# Antibody substitutions against bacterial ribosomal protein bS16

The target was the bacterial small ribosomal subunit protein bS16: MLKIKLARIGKKAQPQYHVVVIEDRTKSGTDHVEEIGYYNPLSKDKELRIDMKSYNSWLAKGARPTDTVRSLALRLSKVTK

The starting antibody Fv, numbered sequentially along each chain, was: VH: QVQLVQSGAEVKKPGSSVKVSCKASGGSISGSKISWVRQAPGQGLEWMGWIRPHSGSTNYAQKFQGRVIITADESSNTAYMELNSLKSEDTAVYYCAKDETYYDKDDPGNLATVMAIWGQGTMVTVSS VL: DIVLTQTPLSLPVSLGDQASISCRSSQSLDGSNGPSSLHWYLQKPGQSPKLLIYKISNRFSGVPDRFSGSGSGTDFTLKISRVEAEDLGVYFCSQYSLFGPNTFGAGTKLELK

Predicted starting complex, target first:
């Protein structure tokens, strides 16, 4: 099952995230992970970037975003016109 | 094991175009970026652009904007780079490279994405 | 664009020597480009670049433990504890960008004296 979720890339005290497409087929596997975004909740502007063309394309193929990712993507859709 | 195989060497005249192919085997080109990187004789590596084959999303280096077109065809598992209005300065080896994502061994909750898989390169010679 | 400056550009060695290669970025790699996005490649004559170290310090599969990477912010180092003949070639540092251009250092040629 394809999912779109946040993956932590920062230190424990300073978490930063990539928005990743992952196949939840194996516990050890990252062979099918694509990184499509970046989220820094602790930065001054709470930096958020998602390749929305890729995000929507993965949704069309049945990828399931987490509630958090869905909310972040919606935020970008409202700001970017 | 994903492998990238590129089309053969080409000799072109100034002002013409070249289109280099990059076919993946042992895995899909979908779900990762494919970059094109060139290397002029005796020179370093120069990133030209990438494509996300699944969506068609692209980014081109400013130097090549307007001259390069990167495309992908998921059904043939192949990416393409077309460079227009060739000049002698475009003589180089052109590589495709596929991103892969790995765990950070010091913090397995973290991921790293890197251009890990490279094609064999395609020599393009631009001469009168 | 992030500029990567490698020093030295040429590094003559004898087999068994230690070797150290520096890569300095024009801006911190901690931040909007994602932390620790610096990688190292080795290109042997007539070959494509091969991934050596990813995310500063992670040795790629099959890379001997005589190779190590370190650094943070703008300063990064690749070290080879005992140079072997198979280690000769050109080393490139590279910056990975999720949305923007990837960039490369100019390369360091590791060659026999």
């Amino acid at each position: 099952m394809l999912k779109i979720k946040l993956a932590r890339i920062g230190k424990k005290a300073q978490p930063q995230y990539h928005v990743v497409v992952i196949e939840d087929r194996t516990k050890s596997g990252t062979d099918h992970v694509e990184e499509i975004g970046y989220y820094n909740p602790l930065s001054k502007d709470k930096e958020l970037r998602i390749d929305m063309k890729s995000y929507n394309s993965w949704l069309a193929k049945g990828a399931r975003p987490t509630d958090t990712v869905r909310s972040l993507a919606l935020r970008l859709s409202k700001v970017t016109k | 094991q994903v492998q990238l195989v590129q089309s053969g060497a080409e000799v072109k005249k100034p002002g013409s175009s070249v289109k280099v192919s990059c076919k993946a085997s042992g895995g899909s080109i979908s779900g990762s970026k494919i970059s094109w990187v060139r290397q002029a004789p005796g020179q370093g590596l120069e990133w030209m652009g990438w494509i996300r084959p699944h969506s068609g999303s692209t980014n081109y280096a400013q130097k090549f904007q307007g001259r390069v077109i990167i495309t992908a065809d998921e059904s043939s598992n192949t990416a393409y780079m077309e460079l227009n209005s060739l000049k002698s300065e475009d003589t180089a080896v052109y590589y495709c490279a596929k991103d892969e994502t790995y765990y950070d061994k010091d913090d397995p909750g973290n991921l790293a994405t890197v251009m890990a898989i490279w094609g064999q390169g395609t020599m393009v010679t631009v001469s009168s | 664009d992030i500029v990567l400056t490698q020093t030295p550009l040429s590094l003559p060695v004898s087999l068994g020597d230690q070797a150290s290669i520096s890569c300095r970025s024009s801006q911190s790699l901690d931040g909007s480009n994602g932390p620790s996005s610096l990688h190292w490649y080795l290109q042997k004559p007539g070959q494509s670049p091969k991934l050596l170290i990813y995310k500063i310090s992670n040795r790629f599969s099959g890379v001997p433990d005589r190779f190590s990477g370190s650094g943070s912010g703008t300063d990064f180092t690749l070290k080879i504890s005992r140079v072997e003949a198979e280690d000769l070639g050109v080393y490139f540092c590279s910056q990975y960008s999720l949305f923007g251009p990837n960039t490369f250092g100019a390369g360091t040629k590791l060659e026999l004296k």

Every structure and binding outcome here came from computation rather than experiment.

## The light-chain loops and CDR-H3

Round 1 introduced VL N33P/S37Y/N102D, and predicted affinity improved over the starting design. VL S37 in CDR-L1 had made no stable contact, whereas tyrosine lay against target H18 and E35 and hydrogen-bonded to both. VL P33 grazed target Y38 and E47, and VL D102 stayed out of contact. The tyrosine's reach and hydroxyl offered the likeliest explanation, although it was not tested alone. This design became the parent.

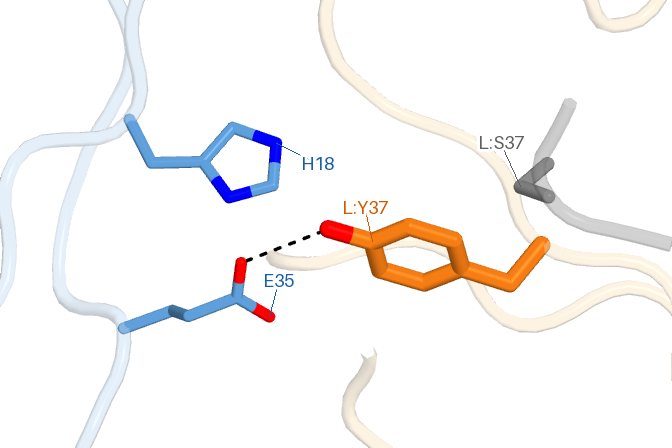
VL S37Y beside target H18 and E35, with the old side chain gray, the new one orange and target residues blue. Throughout, dashed lines are the polar contacts of just the one model drawn; the text counts only contacts that most of the models share.

With VH D104V and VL P33Y/L98I installed in round 2, the binder was predicted to be inferior to the parent. VL I98 in CDR-L3 kept leucine's contacts with target E35 and G37 and added H18 and I36. VL Y33 only brushed target E47, and VH 104 made no stable contact either way. The contacts did not explain the decline, and the parent stayed.

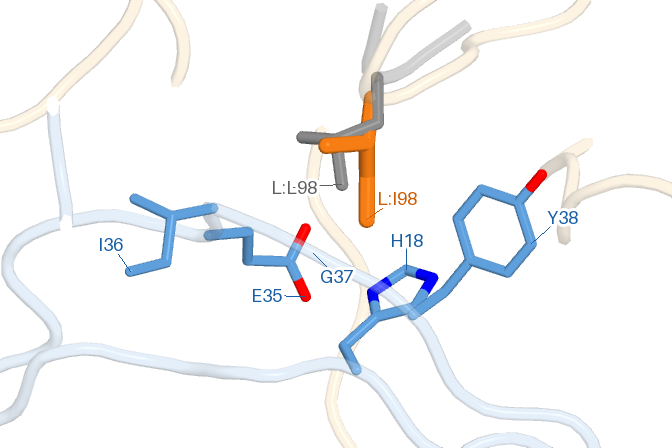
VL L98I beside target H18, E35, I36, G37 and Y38.

Round 3 brought VH Y103K/T113R and VL Y37T, which hurt predicted binding. VL T37 lost the tyrosine's hold on target H18 and E35. In CDR-H3, VH R113 rested against target E35 without threonine's hydrogen bond or a salt bridge, and VH K103 lost a faint contact with target D31. Weaker anchoring around target E35 plausibly contributed, and the set was dropped.

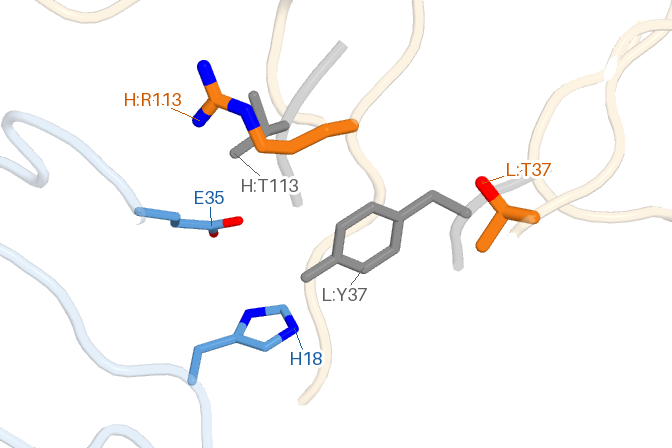
VL Y37T and VH T113R beside target H18 and E35.

## The first CDR of each chain

Round 4 made VH K33A, and the binder was expected to engage the target far less readily. Both lysine and alanine at this CDR-H1 position only skimmed target E34, and the VL G34 backbone even gained a hydrogen bond to target E47. Direct contacts did not account for the loss. The parent kept its lysine.

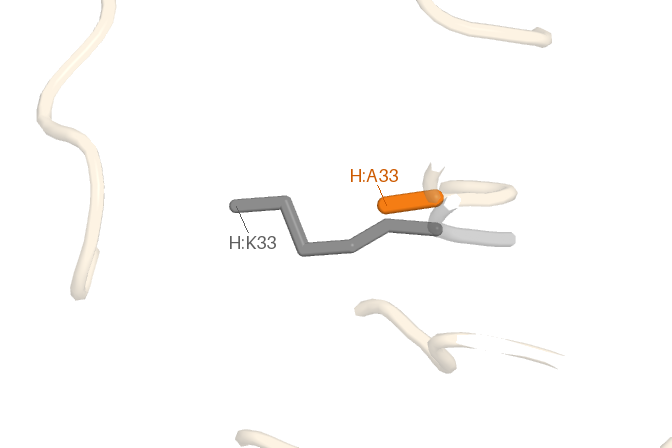
VH K33A, with no target residue close enough to draw.

In the presence of VL D30V in round 5, predicted binding appeared enhanced. This CDR-L1 position gave up a backbone hydrogen bond to target Q16, and valine made no stable contact. Elsewhere, VH Y103 settled against target I22 and V33 and VH L111 against target H18, while VH S55 and N110 each lost an interaction. The benefit was probably indirect, through better seating of CDR-H3. This became the parent.

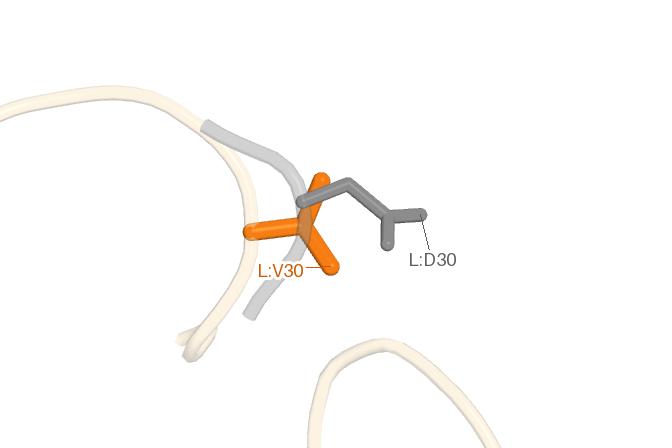
VL D30V, with no target residue close enough to draw.

## CDR-H2 and CDR-L3

Round 6 evaluated VH H54S, and the predicted effect was about neutral. The CDR-H2 histidine had lain against target helix residues S57, W58 and K61, with a side-chain hydrogen bond to S57. Serine kept only the bond from its backbone to target S57, suggesting that the ring contributed little overall. The parent was unchanged.

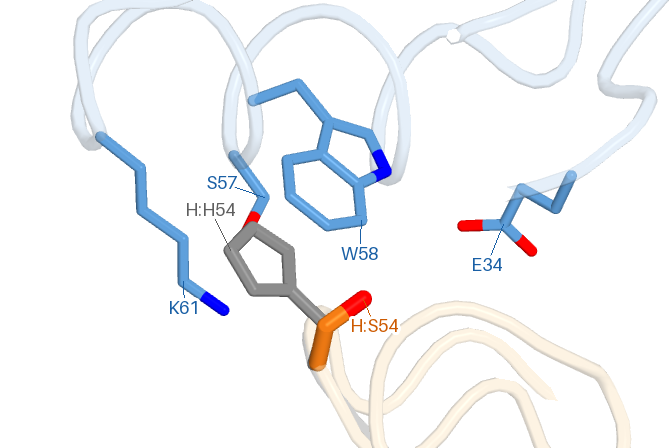
VH H54S beside target E34, S57, W58 and K61.

Round 7 tried VH S30L/S55Y and VL Y37S, and predicted affinity fell far below the parent's. The variant could not be placed reliably, so its contacts were unknown. VH S30 had only grazed target H32, but VH S55 had sat against target K53 and S54, where tyrosine might not fit. VL Y37S also removed the side chain that bonded to target H18 and E35. None was kept.

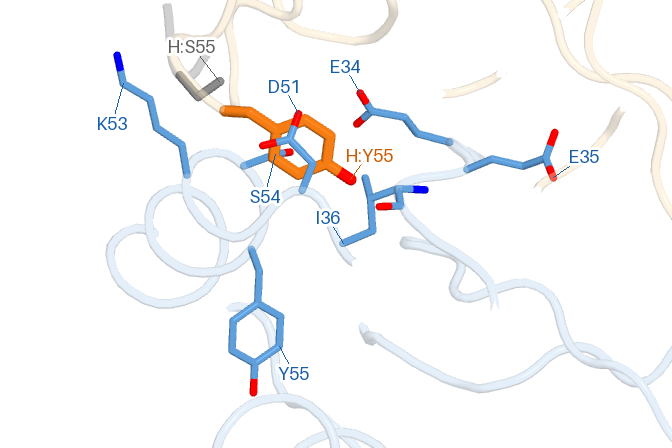
VH S55Y, laid onto the parent's pose, beside target E34, E35, I36, D51, K53, S54 and Y55.

With VH S55G/S57K and VL F99M installed in round 8, the binder was predicted to be far inferior, with no dependable binding orientation. In the parent, VH S55 had touched the target helix, VH S57 had hydrogen-bonded to target D51, and VL F99 had covered target G37, Y38, R49, I50 and D51. Replacing the small hydroxyl-bearing residues or trading the flat ring for a flexible chain could each have mattered. The parent stood.

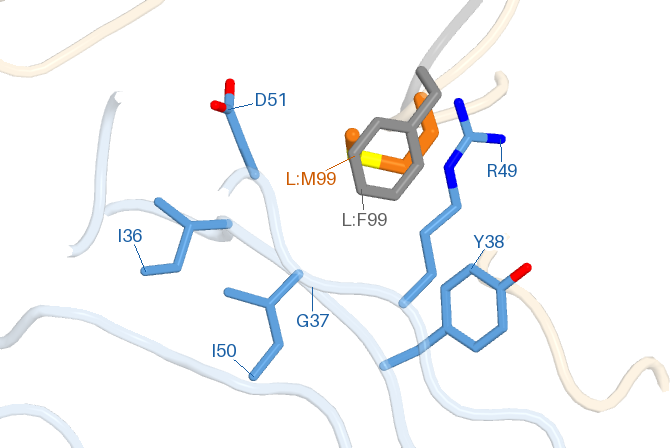
VL F99M, laid onto the parent's pose, beside target I36, G37, Y38, R49, I50 and D51.

Round 9 turned to VH L111E and VL S32R/F99E, which badly hurt predicted binding. The placement was again uncertain. VL S32 had been peripheral, near target E47, but VH L111 had lain against target E35 and VL F99 against target D51. Glutamates there would replace nonpolar surface with negative charge beside acidic residues, a plausible source of repulsion. The set was discarded.

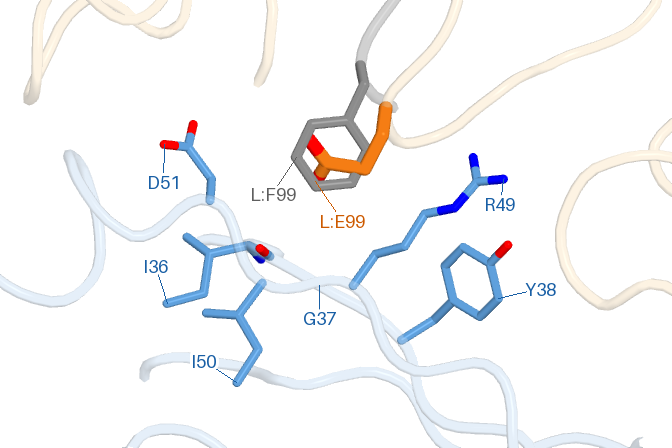
VL F99E beside target I36, G37, Y38, R49, I50 and D51.

## The heavy-chain loops and CDR-L1

Round 10 repeated VH K33A on the newer parent, and the binder was again expected to bind far less readily. Lysine had made no stable contact, and alanine only brushed target E34. Despite some gains elsewhere, VH Y103 left target I22 and V33, and VH L111 left target E35. The lysine, which stayed, may have supported CDR-H3 or complemented nearby acidic target residues at a distance.

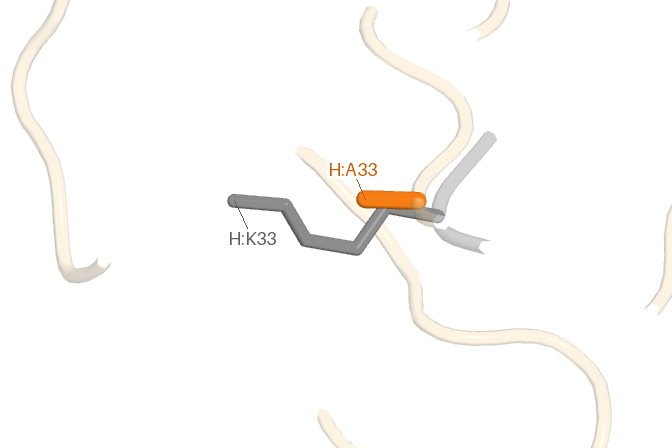
VH K33A, with no target residue near enough to show.

In the presence of VH S57T/T101L and VL P35S in round 11, predicted binding appeared diminished. VH L101 exchanged target V33 for V20, H32, E34 and E35. However, VH T57 lost the hydrogen bond to target D51, VL S35 lost proline's contact with target H18 and Y38, and VH Y103 left target I22 and V33. These losses apparently outweighed the gains, including new CDR-H2 hydrogen bonds, so the parent remained.

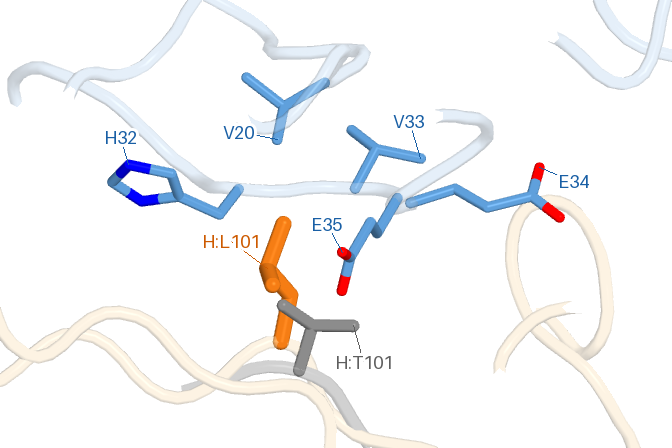
VH T101L beside target V20, H32, V33, E34 and E35.

## The surface around target Y38

Round 12 assessed VL P35Y, and the predicted call was roughly neutral. Tyrosine kept proline's contacts with target H18 and Y38, reached I9 and Y17, and hydrogen-bonded to N40 and the Y17 backbone. The richer contacts brought no clear gain, perhaps because proline's rigidity had been worth as much. Proline was retained.

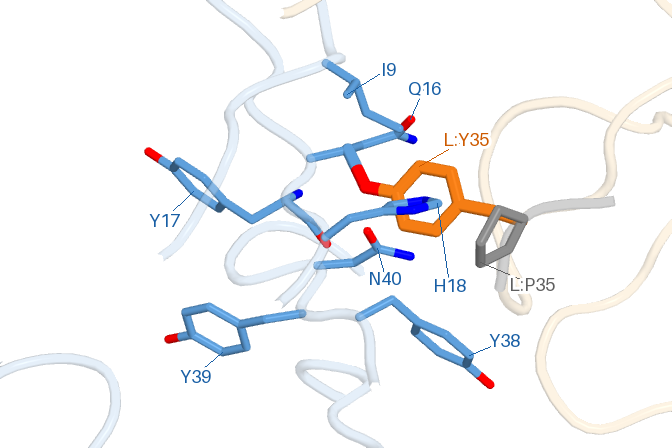
VL P35Y beside target I9, Q16, Y17, H18, Y38, Y39 and N40.

Round 13 made VL F99Y, and predicted affinity dropped relative to the parent. Tyrosine hydrogen-bonded to the backbone of target R49 and stayed against that residue, but lost phenylalanine's contacts with target G37, Y38, I50 and D51. Accommodating the hydroxyl probably displaced the ring from a snug site. Phenylalanine stayed.

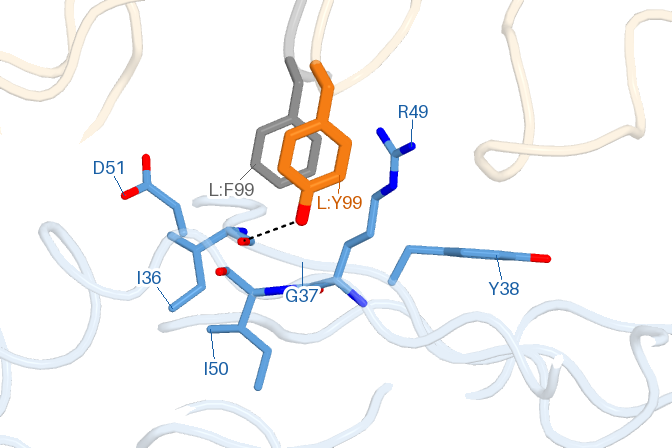
VL F99Y beside target I36, G37, Y38, R49, I50 and D51.

With VH G56Y and VL S32G/G34L installed in round 14, the binder was predicted to be much poorer. VL L34 reached target R49, while VH Y56 and VL G32 remained marginal. VH D107 gained a salt bridge to target R8, but VH Y103 left target I22 and V33. Replacing loop glycines may have strained the backbone, although no substitution was isolated. The parent was kept.

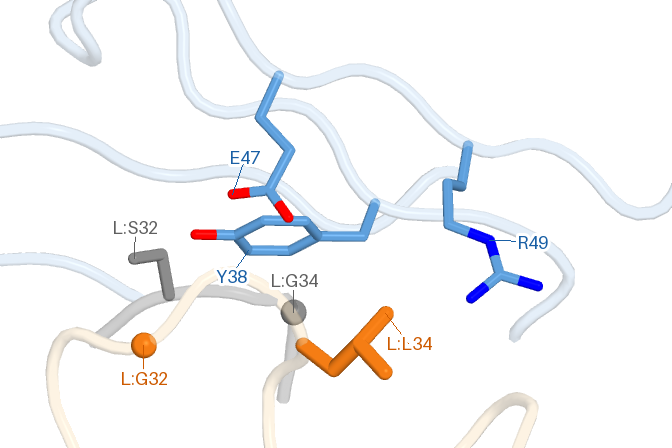
VL G34L/S32G beside target Y38, E47 and R49.

## The heavy chain around target H32 to E35

Round 15 brought VH S30K/W50Y/L111I, which helped predicted binding. VH K30 lightly touched target H32 and K61, VH Y50 lost a faint contact with target D51, and VH I111 kept target E35 but left H18. VH S55 regained its hydrogen bond to target S54. These small shifts did not clearly explain the gain. All three substitutions entered the parent.

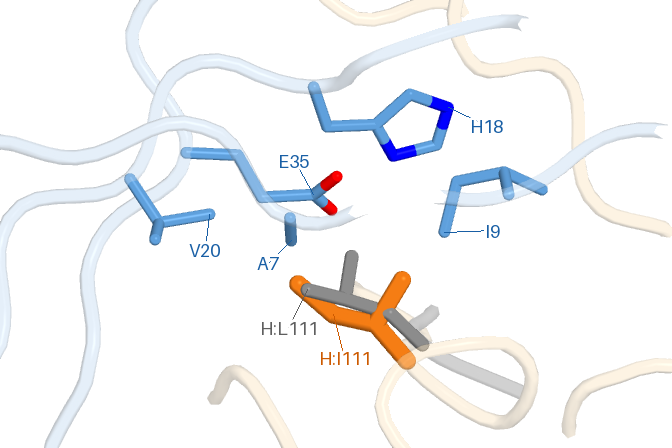
VH L111I beside target A7, I9, H18, V20 and E35.

Round 16 made VH S32A/Y50T/Y103D, and the binder was expected to bind far less readily. VH Y103 had covered the nonpolar patch of target A7, I22 and V33, whereas aspartate only grazed target H32. VH A32 and T50 made little or no contact. Uncovering that patch was the likeliest cost, and a new salt bridge from VH D107 to target R8 did not offset it. The parent stood.

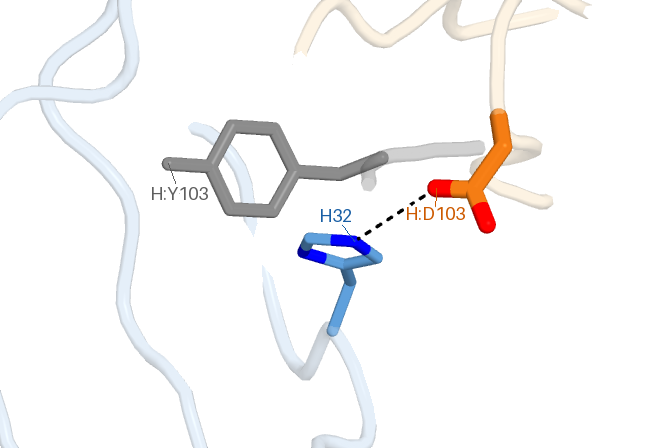
VH Y103D beside target H32, with the parent laid onto the new pose.

In the presence of VH S32H/T101N and VL P33L in round 17, predicted binding appeared reduced. VH H32 gained hydrogen bonds to the backbone of target H32 and V33, and VH N101 shifted from target V33 to H32. Meanwhile, VL L33 lost a backbone hydrogen bond to target N40, VH R52 left target I36, and VH Y103 left target I22. The local gain seemed to come at the expense of the wider fit, and the set was dropped.

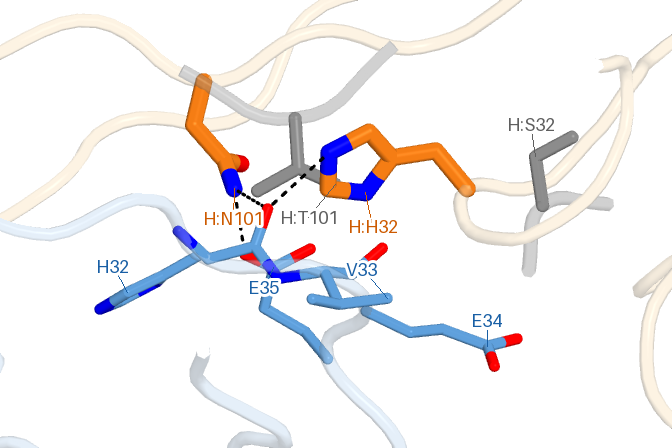
VH S32H/T101N beside target H32, V33, E34 and E35.

## The whole interface

The best design was the round 15 parent, carrying VH S30K/W50Y/L111I and VL D30V/N33P/S37Y/N102D. It had a confidently modelled interface and far better predicted binding than the start: VH: QVQLVQSGAEVKKPGSSVKVSCKASGGSIKGSKISWVRQAPGQGLEWMGYIRPHSGSTNYAQKFQGRVIITADESSNTAYMELNSLKSEDTAVYYCAKDETYYDKDDPGNIATVMAIWGQGTMVTVSS VL: DIVLTQTPLSLPVSLGDQASISCRSSQSLVGSPGPSYLHWYLQKPGQSPKLLIYKISNRFSGVPDRFSGSGSGTDFTLKISRVEAEDLGVYFCSQYSLFGPDTFGAGTKLELK

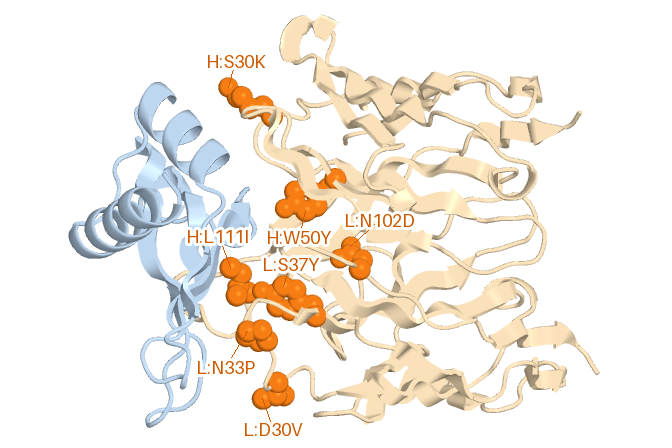
The final complex, with the target pale blue, the binder pale orange and side chains that differ from the start as orange spheres.

The predictions favored polar partners for the target's acidic residues. VH R52, never varied, formed salt bridges with target E34 and D51. Hydroxyls on VL Y37 and VH T113 suited target E35, and VH S57 suited target D51. Along the target helix, small VH S55 fitted beside K53 and S54 and framework VH E74 paired with K61, while VH 54 tolerated histidine or serine.

They also favored well-seated rings and nonpolar side chains: phenylalanine at VL 99 across target G37, Y38 and R49 to D51, tyrosine at VH 103 over target A7, I22 and V33, and leucine or isoleucine at VH 111. VL 35 accepted proline or tyrosine. VH K33 and VL V30 were preferred despite making little or no contact.

The clearest changes to avoid were VH K33A and VL F99Y. Evidence from combined substitutions also argued against shrinking VL Y37, placing acids at VL 99, VH 103 or VH 111, and enlarging VH S55 or the loop glycines VH G56 and VL G34. Extra contacts did not reliably improve predicted binding, especially when they displaced established ones.